The target is beta-expansin from potato (Solanum tuberosum), possibly a single domain of it: MAKFGQADQLRNLGRIDIYYKRVSCDHKQNIMFKVERGSNPHFLAIAIEAQNGDGDLSLVEIKHTNSNEWLHMQQMFGATWSINIYPDTQIPPFSIRLTSQNKHQVQADNVIPINWQAREIYYSNVNFSP

The starting antibody Fv, with VH and VL each numbered sequentially, is: VH: EVQLVESGGGVVQPGGSLRLSCVASGFSVSKRSVNWVRQAPGKGLEWVAFVMGYLNRKYYAESVRGRFTISRDDSKNTVFLQMDSLRPEDTAIYYCAKIRVYDEDNPNDQGLDHWGQGTLVTVSS VL: QSALTQPASVSGSPGQSITISCTGTTSDGGRYNNFSWYQQHPGKAPKAIIFDVKLASSGISNRFSGSKFGNTASLTISGLQAEDEADYYCAAYGAGGALLFGGGTKVTVL

Here is the predicted structure of the unmutated complex.
């Protein structure tokens, strides 16, 4: 019970940014990508968690394994970003590139694996500087 | 010219088996997902299964999972639907259909762009 | 309950416009973002009309148009003609990779 409540208040409210001042965070861990339950082979939605700084992203991009092209993801709500996937041509694993409002950029290569599934959490080895 | 031609339908008793074939031309089943969609008499369309092109992954509707098996033979450019433990509610016209090709100018345009004419499966005692 | 809800029937007179709605539910935990529309005449295979909000091919009449708002997609047929009398199905990808079809709408031209 107590273990599950410890960090929720700092990250629960991307959608309510109109009512709260954002606070820079140092998570002491790497960025995580939670695949939302509505995802399927034709639609990827990810919640981006544990990012250092104020949590504001200006751009989230995805690249499939056999392309040099970075595609823009769309913000759905809060920390959740999505894109339509054409499974016959846009082949996982996927790399994710994040750009903060301060124009700092980190890149998580091949972080969404070839066998990715809804509700799975994928851990990167990167984060923004605090 | 893209074409899909279904065959293998017929009349079978409950508990029986049938194997449907979908012969494709104008595209490679190793590169494009092929779907099976069925339509019971007087009813709407129901998705049954698909096999991914490149990754060859297979997905099934819950109503057929464990009873039906989708597969493909790339050398014959053919997708199969093995239907086992058939029930009267599996009675339908079975269509195969091809997924739309990616178009970066229209990245939200997904769906089934080419359909066969269907093959009838009747499960009755 | 179907995850995609369509009216059972819609009718109109020649020359009028009609609209068919297709509303997704949230019961499967997803949003519906990849709507498509299919026309089916009696005894015929389905034919793609609209992918997302655009004509599926250059052979589809520009009297057909698509739109979407939230979890609702709409198919509009303007200048209704006798040959438009058919069944119309919406579809969208749902959780687990299923392509979900609506129950279908019978269009009658009066």
């Amino acid at each position: 019970m107590a273990k599950f409540g410890q960090a929720d208040q700092l990250r629960n409210l991307g959608r309510i940014d109109i009512y709260y001042k954002r606070v820079s965070c140092d998570h002491k861990q790497n960025i995580m990508f939670k695949v939302e339950r509505g995802s399927n082979p034709h639609f990827l939605a990810i919640a981006i968690e544990a990012q250092n700084g104020d949590g504001d992203l200006s751009l989230v991009e995805i690249k499939h394994t056999n392309s040099n092209e970075w595609l823009h993801m769309q913000q759905m709500f809060g920390a959740t970003w999505s894109i339509n996937i054409y499974p016959d041509t846009q082949i996982p694993p996927f790399s994710i590139r994040l750009t903060s409002q301060n124009k700092h950029q980190v890149q998580a290569d091949n972080v969404i694996p070839i066998n990715w599934q809804a509700r799975e959490i994928y851990y990167s080895n990167v984060n923004f500087s605090p | 010219e893209v074409q899909l031609v279904e065959s293998g339908g017929g009349v079978v008793q409950p508990g029986g088996s049938l194997r449907l074939s979908c012969v494709a031309s104008g595209f490679s089943v190793s590169k494009r997902s092929v779907n099976w969609v069925r339509q019971a008499p007087g009813k709407g369309l129901e998705w049954v299964a698909f096999v991914m092109g490149y990754l060859n992954r297979k997905y099934y509707a819950e109503s057929v999972r464990g009873r039906f098996t989708i597969s493909r033979d790339d050398s014959k450019n053919t997708v199969f639907l093995q239907m086992d433990s058939l029930r009267p509610e599996d009675t339908a016209i079975y269509y195969c259909a091809k997924i739309r090709v990616y178009d970066e100018d229209n990245p939200n345009d997904q769906g089934l762009d080419h359909w066969g004419q269907g093959t009838l499966v009747t499960v009755s005692s | 309950q179907s995850a995609l809800t369509q009216p059972a029937s819609v009718s109109g007179s020649p020359g009028q416009s009609i609209t068919i709605s297709c509303t997704g539910t949230t019961s499967d935990g997803g949003r519906y973002n990849n709507f498509s529309w299919y026309q089916q005449h009696p005894g015929k295979a389905p034919k793609a009309i609209i992918f997302d909000v655009k004509l599926a091919s250059s052979g589809i009449s520009n009297r057909f148009s698509g739109s979407k708002f939230g979890n609702t997609a709409s198919l509009t047929i303007s200048g209704l003609q006798a040959e438009d009398e058919a069944d119309y199905y919406c579809a969208a990808y749902g959780a687990g990779g299923a392509l979900l079809f609506g129950g279908g709408t019978k269009v009658t031209v009066l």

All structures and binding changes here are computational predictions, not measurements.

## Candidate 1

What does VH Q110W do? Predicted binding is reduced. In CDR-H3, Gln110 hydrogen-bonds to the backbone of target His42 and Ile85 and rests against His42 and Tyr86. Tryptophan keeps only the Tyr86 contact, suggesting that bulk cannot replace a small amide here.

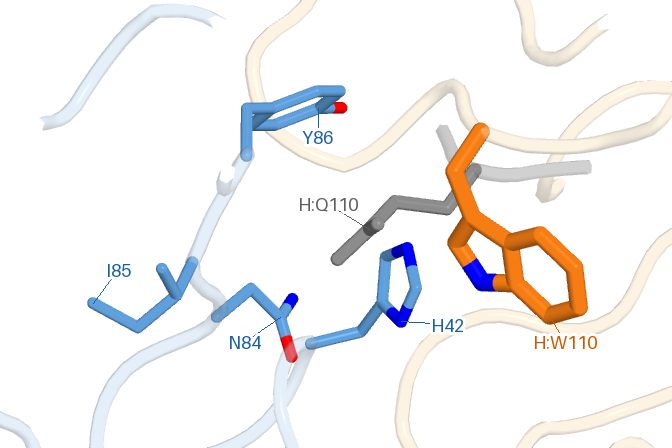
VH Q110W with target His42, Asn84, Ile85 and Tyr86, showing the old side chain in gray, the new in orange and the target in blue. These views use one predicted model apiece and draw its polar contacts as dashes; some don't hold up in repeat predictions, and the text doesn't count them.

## Candidate 2

How does VH G53I fare? It leaves predicted binding essentially unchanged. This CDR-H2 position loses its backbone hydrogen bond to target Asp88, and VH Gln110 stops packing against target His42. New contacts from VH Tyr54 to target Pro87, Pro92 and Ile114 may compensate.

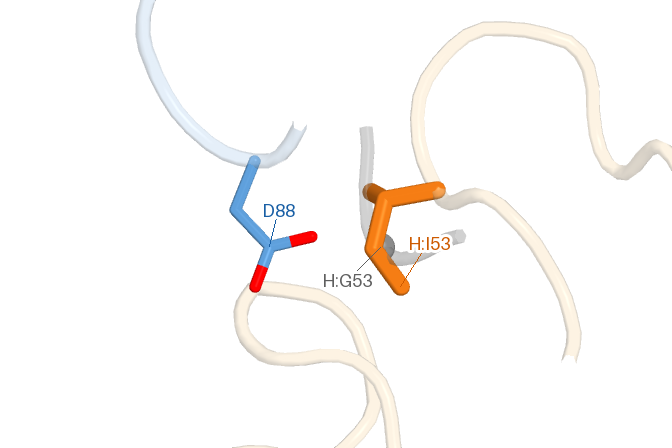
VH G53I beside target Asp88.

## Candidate 3

What happens with VH S33N+Y54W+R57K+D109E? Predicted binding is sharply reduced, and the complex cannot be modelled reliably. In the incumbent, these positions engage target Asp88, Ile91, Ile114 and Tyr86, respectively. Lengthening Ser33 could upset its hydrogen bonds to Asp88, but no single substitution can be blamed.

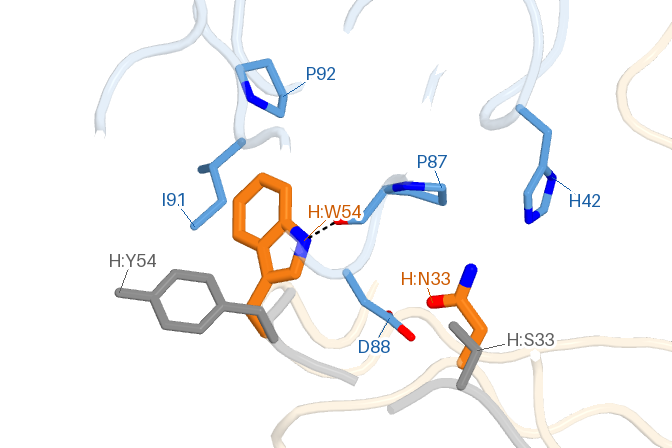
VH Y54W and S33N with target His42, Pro87, Asp88, Ile91 and Pro92.

## Candidate 4

What comes of VH I99L? Predicted binding stays about level. Isoleucine in CDR-H3 only grazes target His42 and Asp88, whereas leucine lies against His42 and Pro87. The closer hydrophobic fit apparently adds little, and the starting design remains the incumbent.

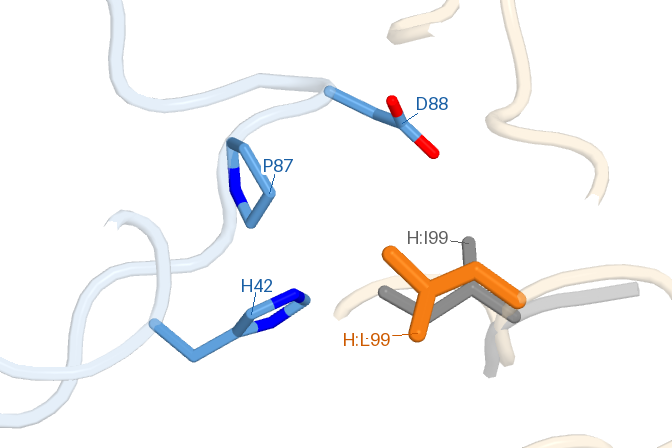
VH I99L near target His42, Pro87 and Asp88.

## Candidate 5

What about VH Q110N + VL N33D? The pair greatly reduces predicted binding and yields no dependable model of the complex. It shortens the VH amide that reaches the target backbone and charges VL Asn33, which touches target Phe43 and hydrogen-bonds to Asn84. Aspartate's side chain cannot donate a hydrogen bond, though either substitution could be responsible.

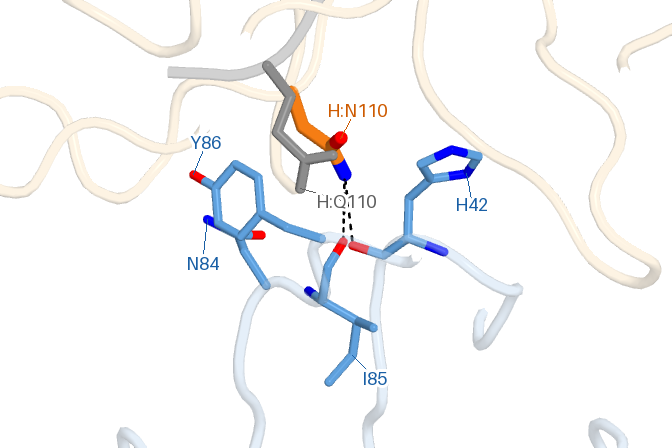
VH Q110N with target His42, Asn84, Ile85 and Tyr86.

## Candidate 6

What is the effect of VH D109A? Predicted binding is improved, and this becomes the incumbent. The CDR-H3 residue bonds to target Tyr86 through its backbone, which alanine does too. VH Gln110 shifts its packing from target His42 to Asn84, VL Arg31 reaches target Phe77, and VH Asn106 loses its bond to Tyr86. Shedding a charge with no evident partner may make the loop easier to bury.

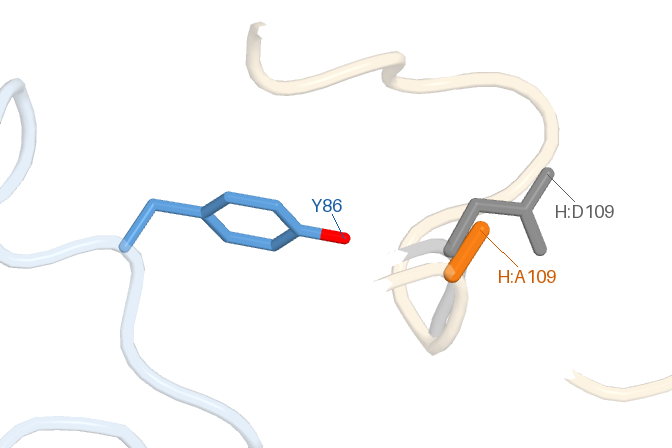
VH D109A beside target Tyr86.

## Candidate 7

How does VH Y54I+I99E compare? This pair improves predicted binding and is carried forward. Ile54 keeps tyrosine's hydrophobic contact with target Ile91. Glu99 packs against and hydrogen-bonds to target His42, despite lying near negatively charged Asp88, while VL Arg31 leaves target Phe77. The new hydrogen bond is a plausible cause, but neither substitution is tested alone.

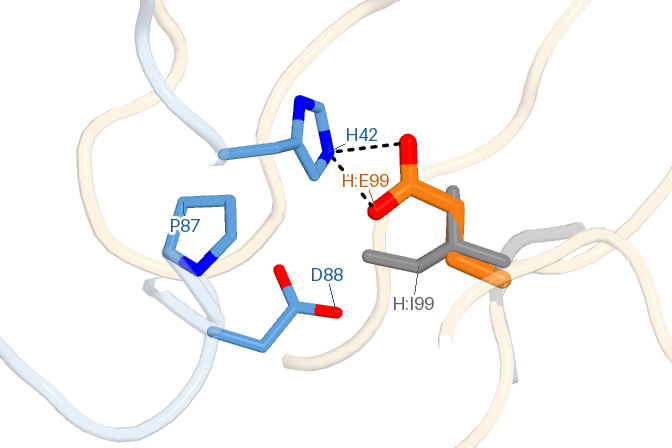
VH I99E with target His42, Pro87 and Asp88.

## Candidate 8

What follows from VH N108D + VL G29W? Predicted binding is practically unchanged. Asp108 preserves the hydrogen bond to target Asn84. In CDR-L1, where glycine has no lasting contact, tryptophan spreads over target Glu36, Gly38, Phe43, Ala45, Met76, Phe77 and Thr80. The contacts do not explain why so much added surface brings no net gain.

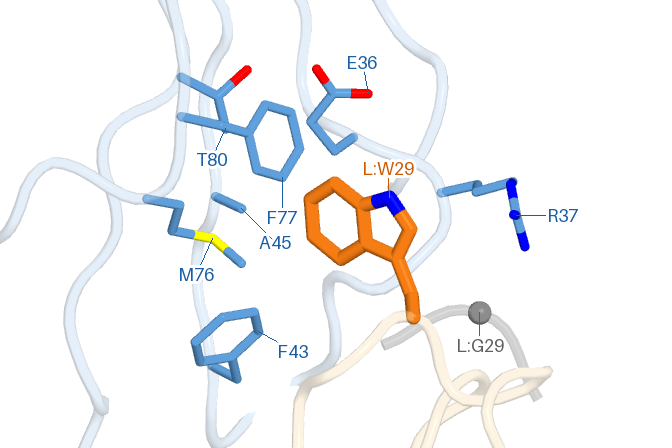
VL G29W, with the old binder laid onto the new pose, among target Glu36, Arg37, Phe43, Ala45, Met76, Phe77 and Thr80.

## Candidate 9

Where does VH I54T+L55W+R57F+Y59R lead? Predicted binding is heavily reduced. Thr54 keeps target Ile91 and bonds to the backbone of target Asp88, while Trp55 adds Ile91 to its contact with target Ile114. However, Phe57 cannot make arginine's hydrogen bond to the Ile114 backbone, and Arg59 gives up most of tyrosine's contact with target Pro41. These CDR-H2 losses may outweigh the gains, though the four effects cannot be separated.

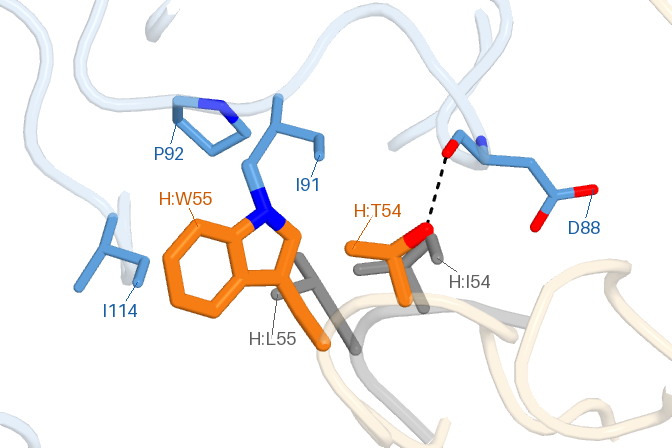
VH L55W and I54T with target Asp88, Ile91, Pro92 and Ile114.

## Candidate 10

What does VL G29N bring? Predicted binding is more or less unchanged. Asparagine merely brushes target Gly38, Phe43 and Met76, probably too lightly to matter.

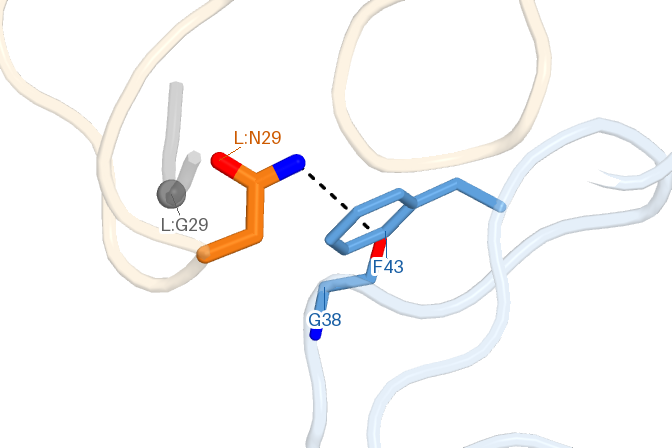
VL G29N near target Gly38 and Phe43, with the old binder laid onto the new pose.

## Candidate 11

And VL G29E? Predicted binding holds roughly steady. Unlike glycine, glutamate reaches target Arg37 and forms a salt bridge. Such pairs can be worth little when exposed to water, and the results with tryptophan and asparagine also suggest that this position is peripheral. The incumbent keeps Gly29.

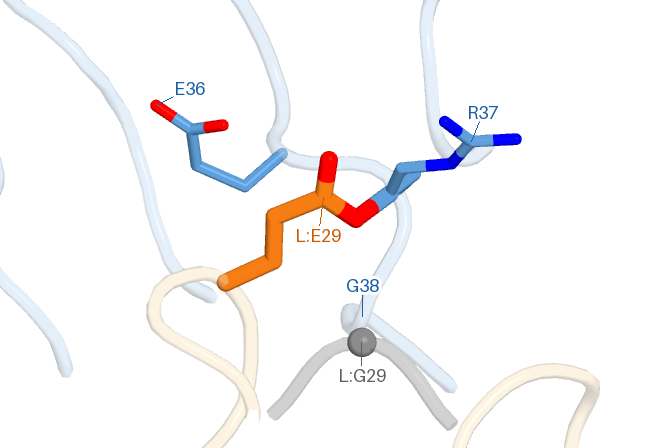
VL G29E with target Glu36, Arg37 and Gly38.

## Candidate 12

What does VH Q110N do alone? It leaves predicted binding nearly unchanged. The shorter amide loses the bond to target His42 and the packing against Asn84, but keeps the Ile85 bond and Tyr86 contact and adds a backbone bond to Tyr86. This points to VL N33D, or the pairing, as the trouble in candidate 5, although the incumbent has since changed.

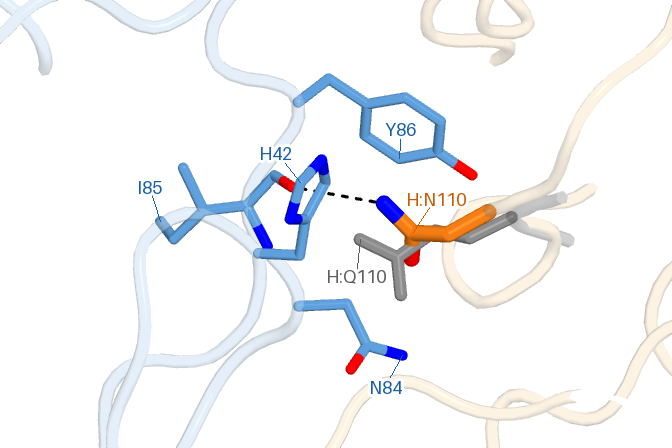
VH Q110N beside target His42, Asn84, Ile85 and Tyr86.

## Candidate 13

How does VH P107N + VL G94Y turn out? Predicted binding is reduced. Both backbone hydrogen bonds survive, from VH 107 to target Tyr86 and from VL 94 to target Asn40, and VH Glu104 even moves away from like-charged target Glu69. The contacts therefore do not account for the result. Proline's rigidity or glycine's freedom may help shape these CDR3 loops.

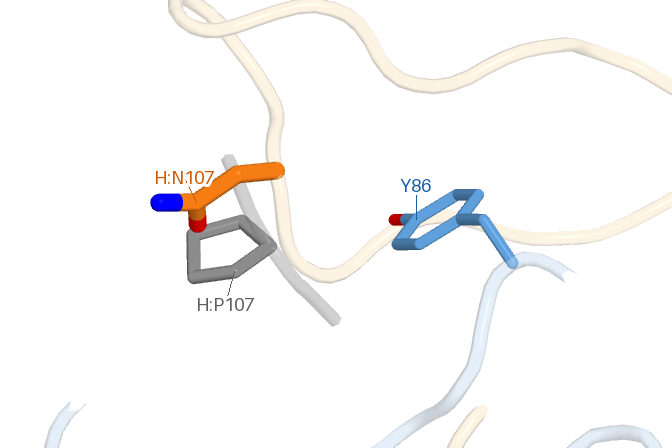
VH P107N beside target Tyr86.

## Candidate 14

What results from VH V101P + VL R31G+L55V+A95E? Together they improve predicted binding and form the new incumbent. Pro101, like valine, only skims target Tyr86. Gly31 gives up arginine's packing against target Met76, and VL 55 makes no sustained contact either way. Glu95 lightly touches target Arg37, Asn40 and Arg119. The contacts offer no clear cause, although a stiffer CDR-H3 or less positive charge near those arginines might contribute.

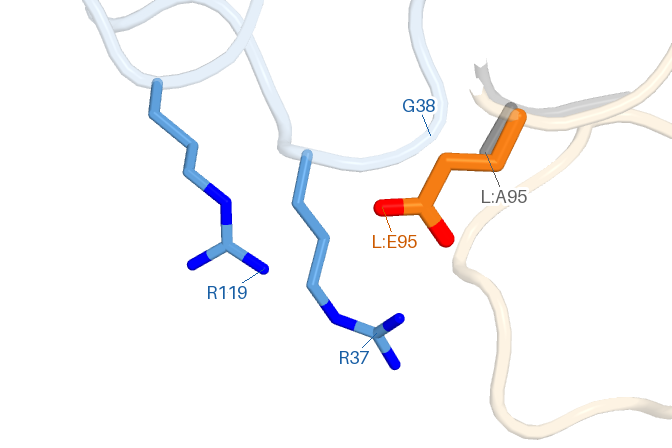
VL A95E with target Arg37, Gly38 and Arg119.

## Candidate 15

What is the outcome of VH R57K? Predicted binding is effectively unchanged. Lysine retains the hydrogen bond to the backbone of target Ile114 and adds one to Asn115. Either long, positive donor seems to serve, and the incumbent keeps arginine.

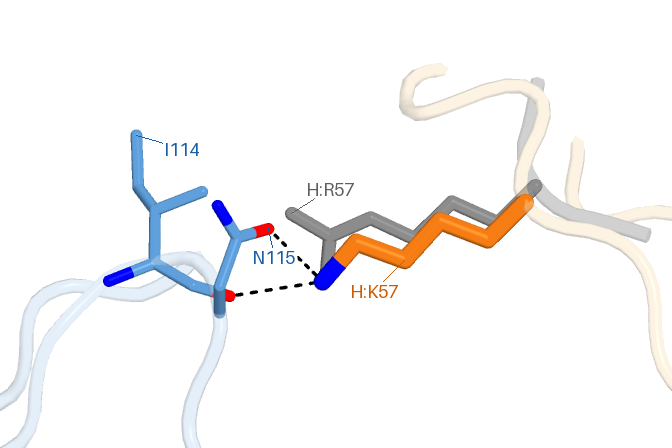
VH R57K with target Ile114 and Asn115.

## Candidate 16

How does VH L55H perform? It reduces predicted binding. Leucine sits against target Ile91; histidine touches both Ile91 and Ile114, and VH Ile54 gains contact with target Asp88. A polar ring probably suits this hydrophobic patch less well, despite touching more of it.

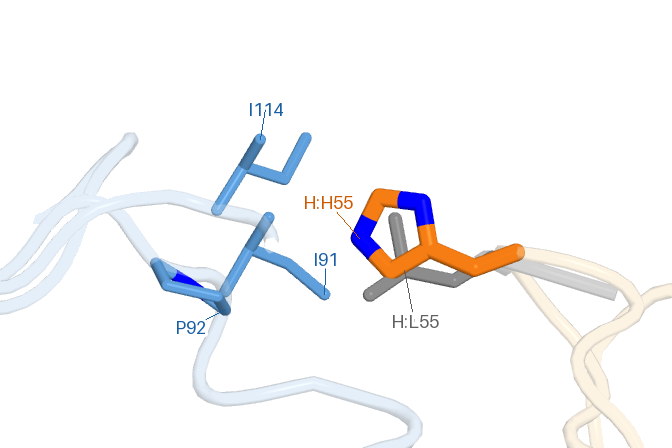
VH L55H with target Ile91, Pro92 and Ile114.

## The resulting design

Candidate 14 is the best overall, with greatly improved predicted binding over the start and a confidently modelled interface. It carries VH Y54I+I99E+V101P+D109A and VL R31G+L55V+A95E.

Its sequence is: VH: EVQLVESGGGVVQPGGSLRLSCVASGFSVSKRSVNWVRQAPGKGLEWVAFVMGILNRKYYAESVRGRFTISRDDSKNTVFLQMDSLRPEDTAIYYCAKERPYDEDNPNAQGLDHWGQGTLVTVSS VL: QSALTQPASVSGSPGQSITISCTGTTSDGGGYNNFSWYQQHPGKAPKAIIFDVKVASSGISNRFSGSKFGNTASLTISGLQAEDEADYYCAAYGEGGALLFGGGTKVTVL

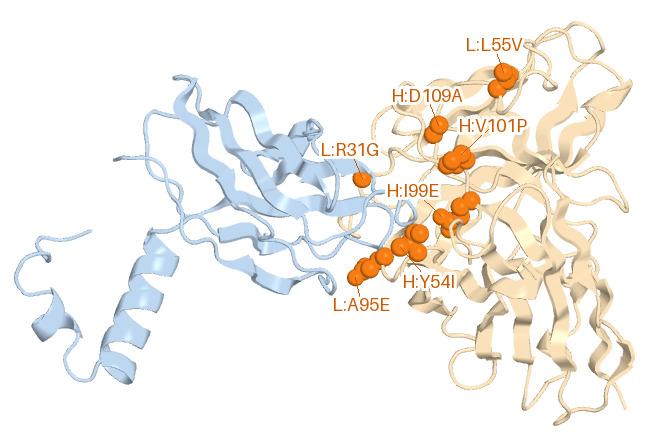
The final complex, with the target in pale blue, the binder in pale orange and side chains that differ from the start as orange spheres.

## What the target wants

The predictions favor a binder centered on target His42 and the stretch from Asn84 to Asp88. VH 107 and 109 hold Tyr86 through their backbones, with alanine preferred to aspartate at 109. VH 110 suits an amide that reaches the Ile85 backbone, and VH Asn108 and VL Asn33 bond to Asn84. Target His42 takes aromatic packing from VH Phe50 and VL Tyr93 and a hydrogen bond from VH Glu99. Target Asp88 is met by VH Ser33, the Gly53 backbone and a salt bridge from Arg32.

Around this center, the favored designs place aliphatic side chains at VH 54 and 55 against target Ile91, arginine or lysine at VH 57 for the Ile114 backbone, and VH Tyr59 against target Pro41.

The predictions argue against tryptophan at VH 110 and histidine at VH 55. From combined substitutions only, they also caution against aspartate at VL 33, remaking much of CDR-H2 at once, and replacing VH Pro107 together with VL Gly94. Extra contacts at VL 29 bring no predicted benefit.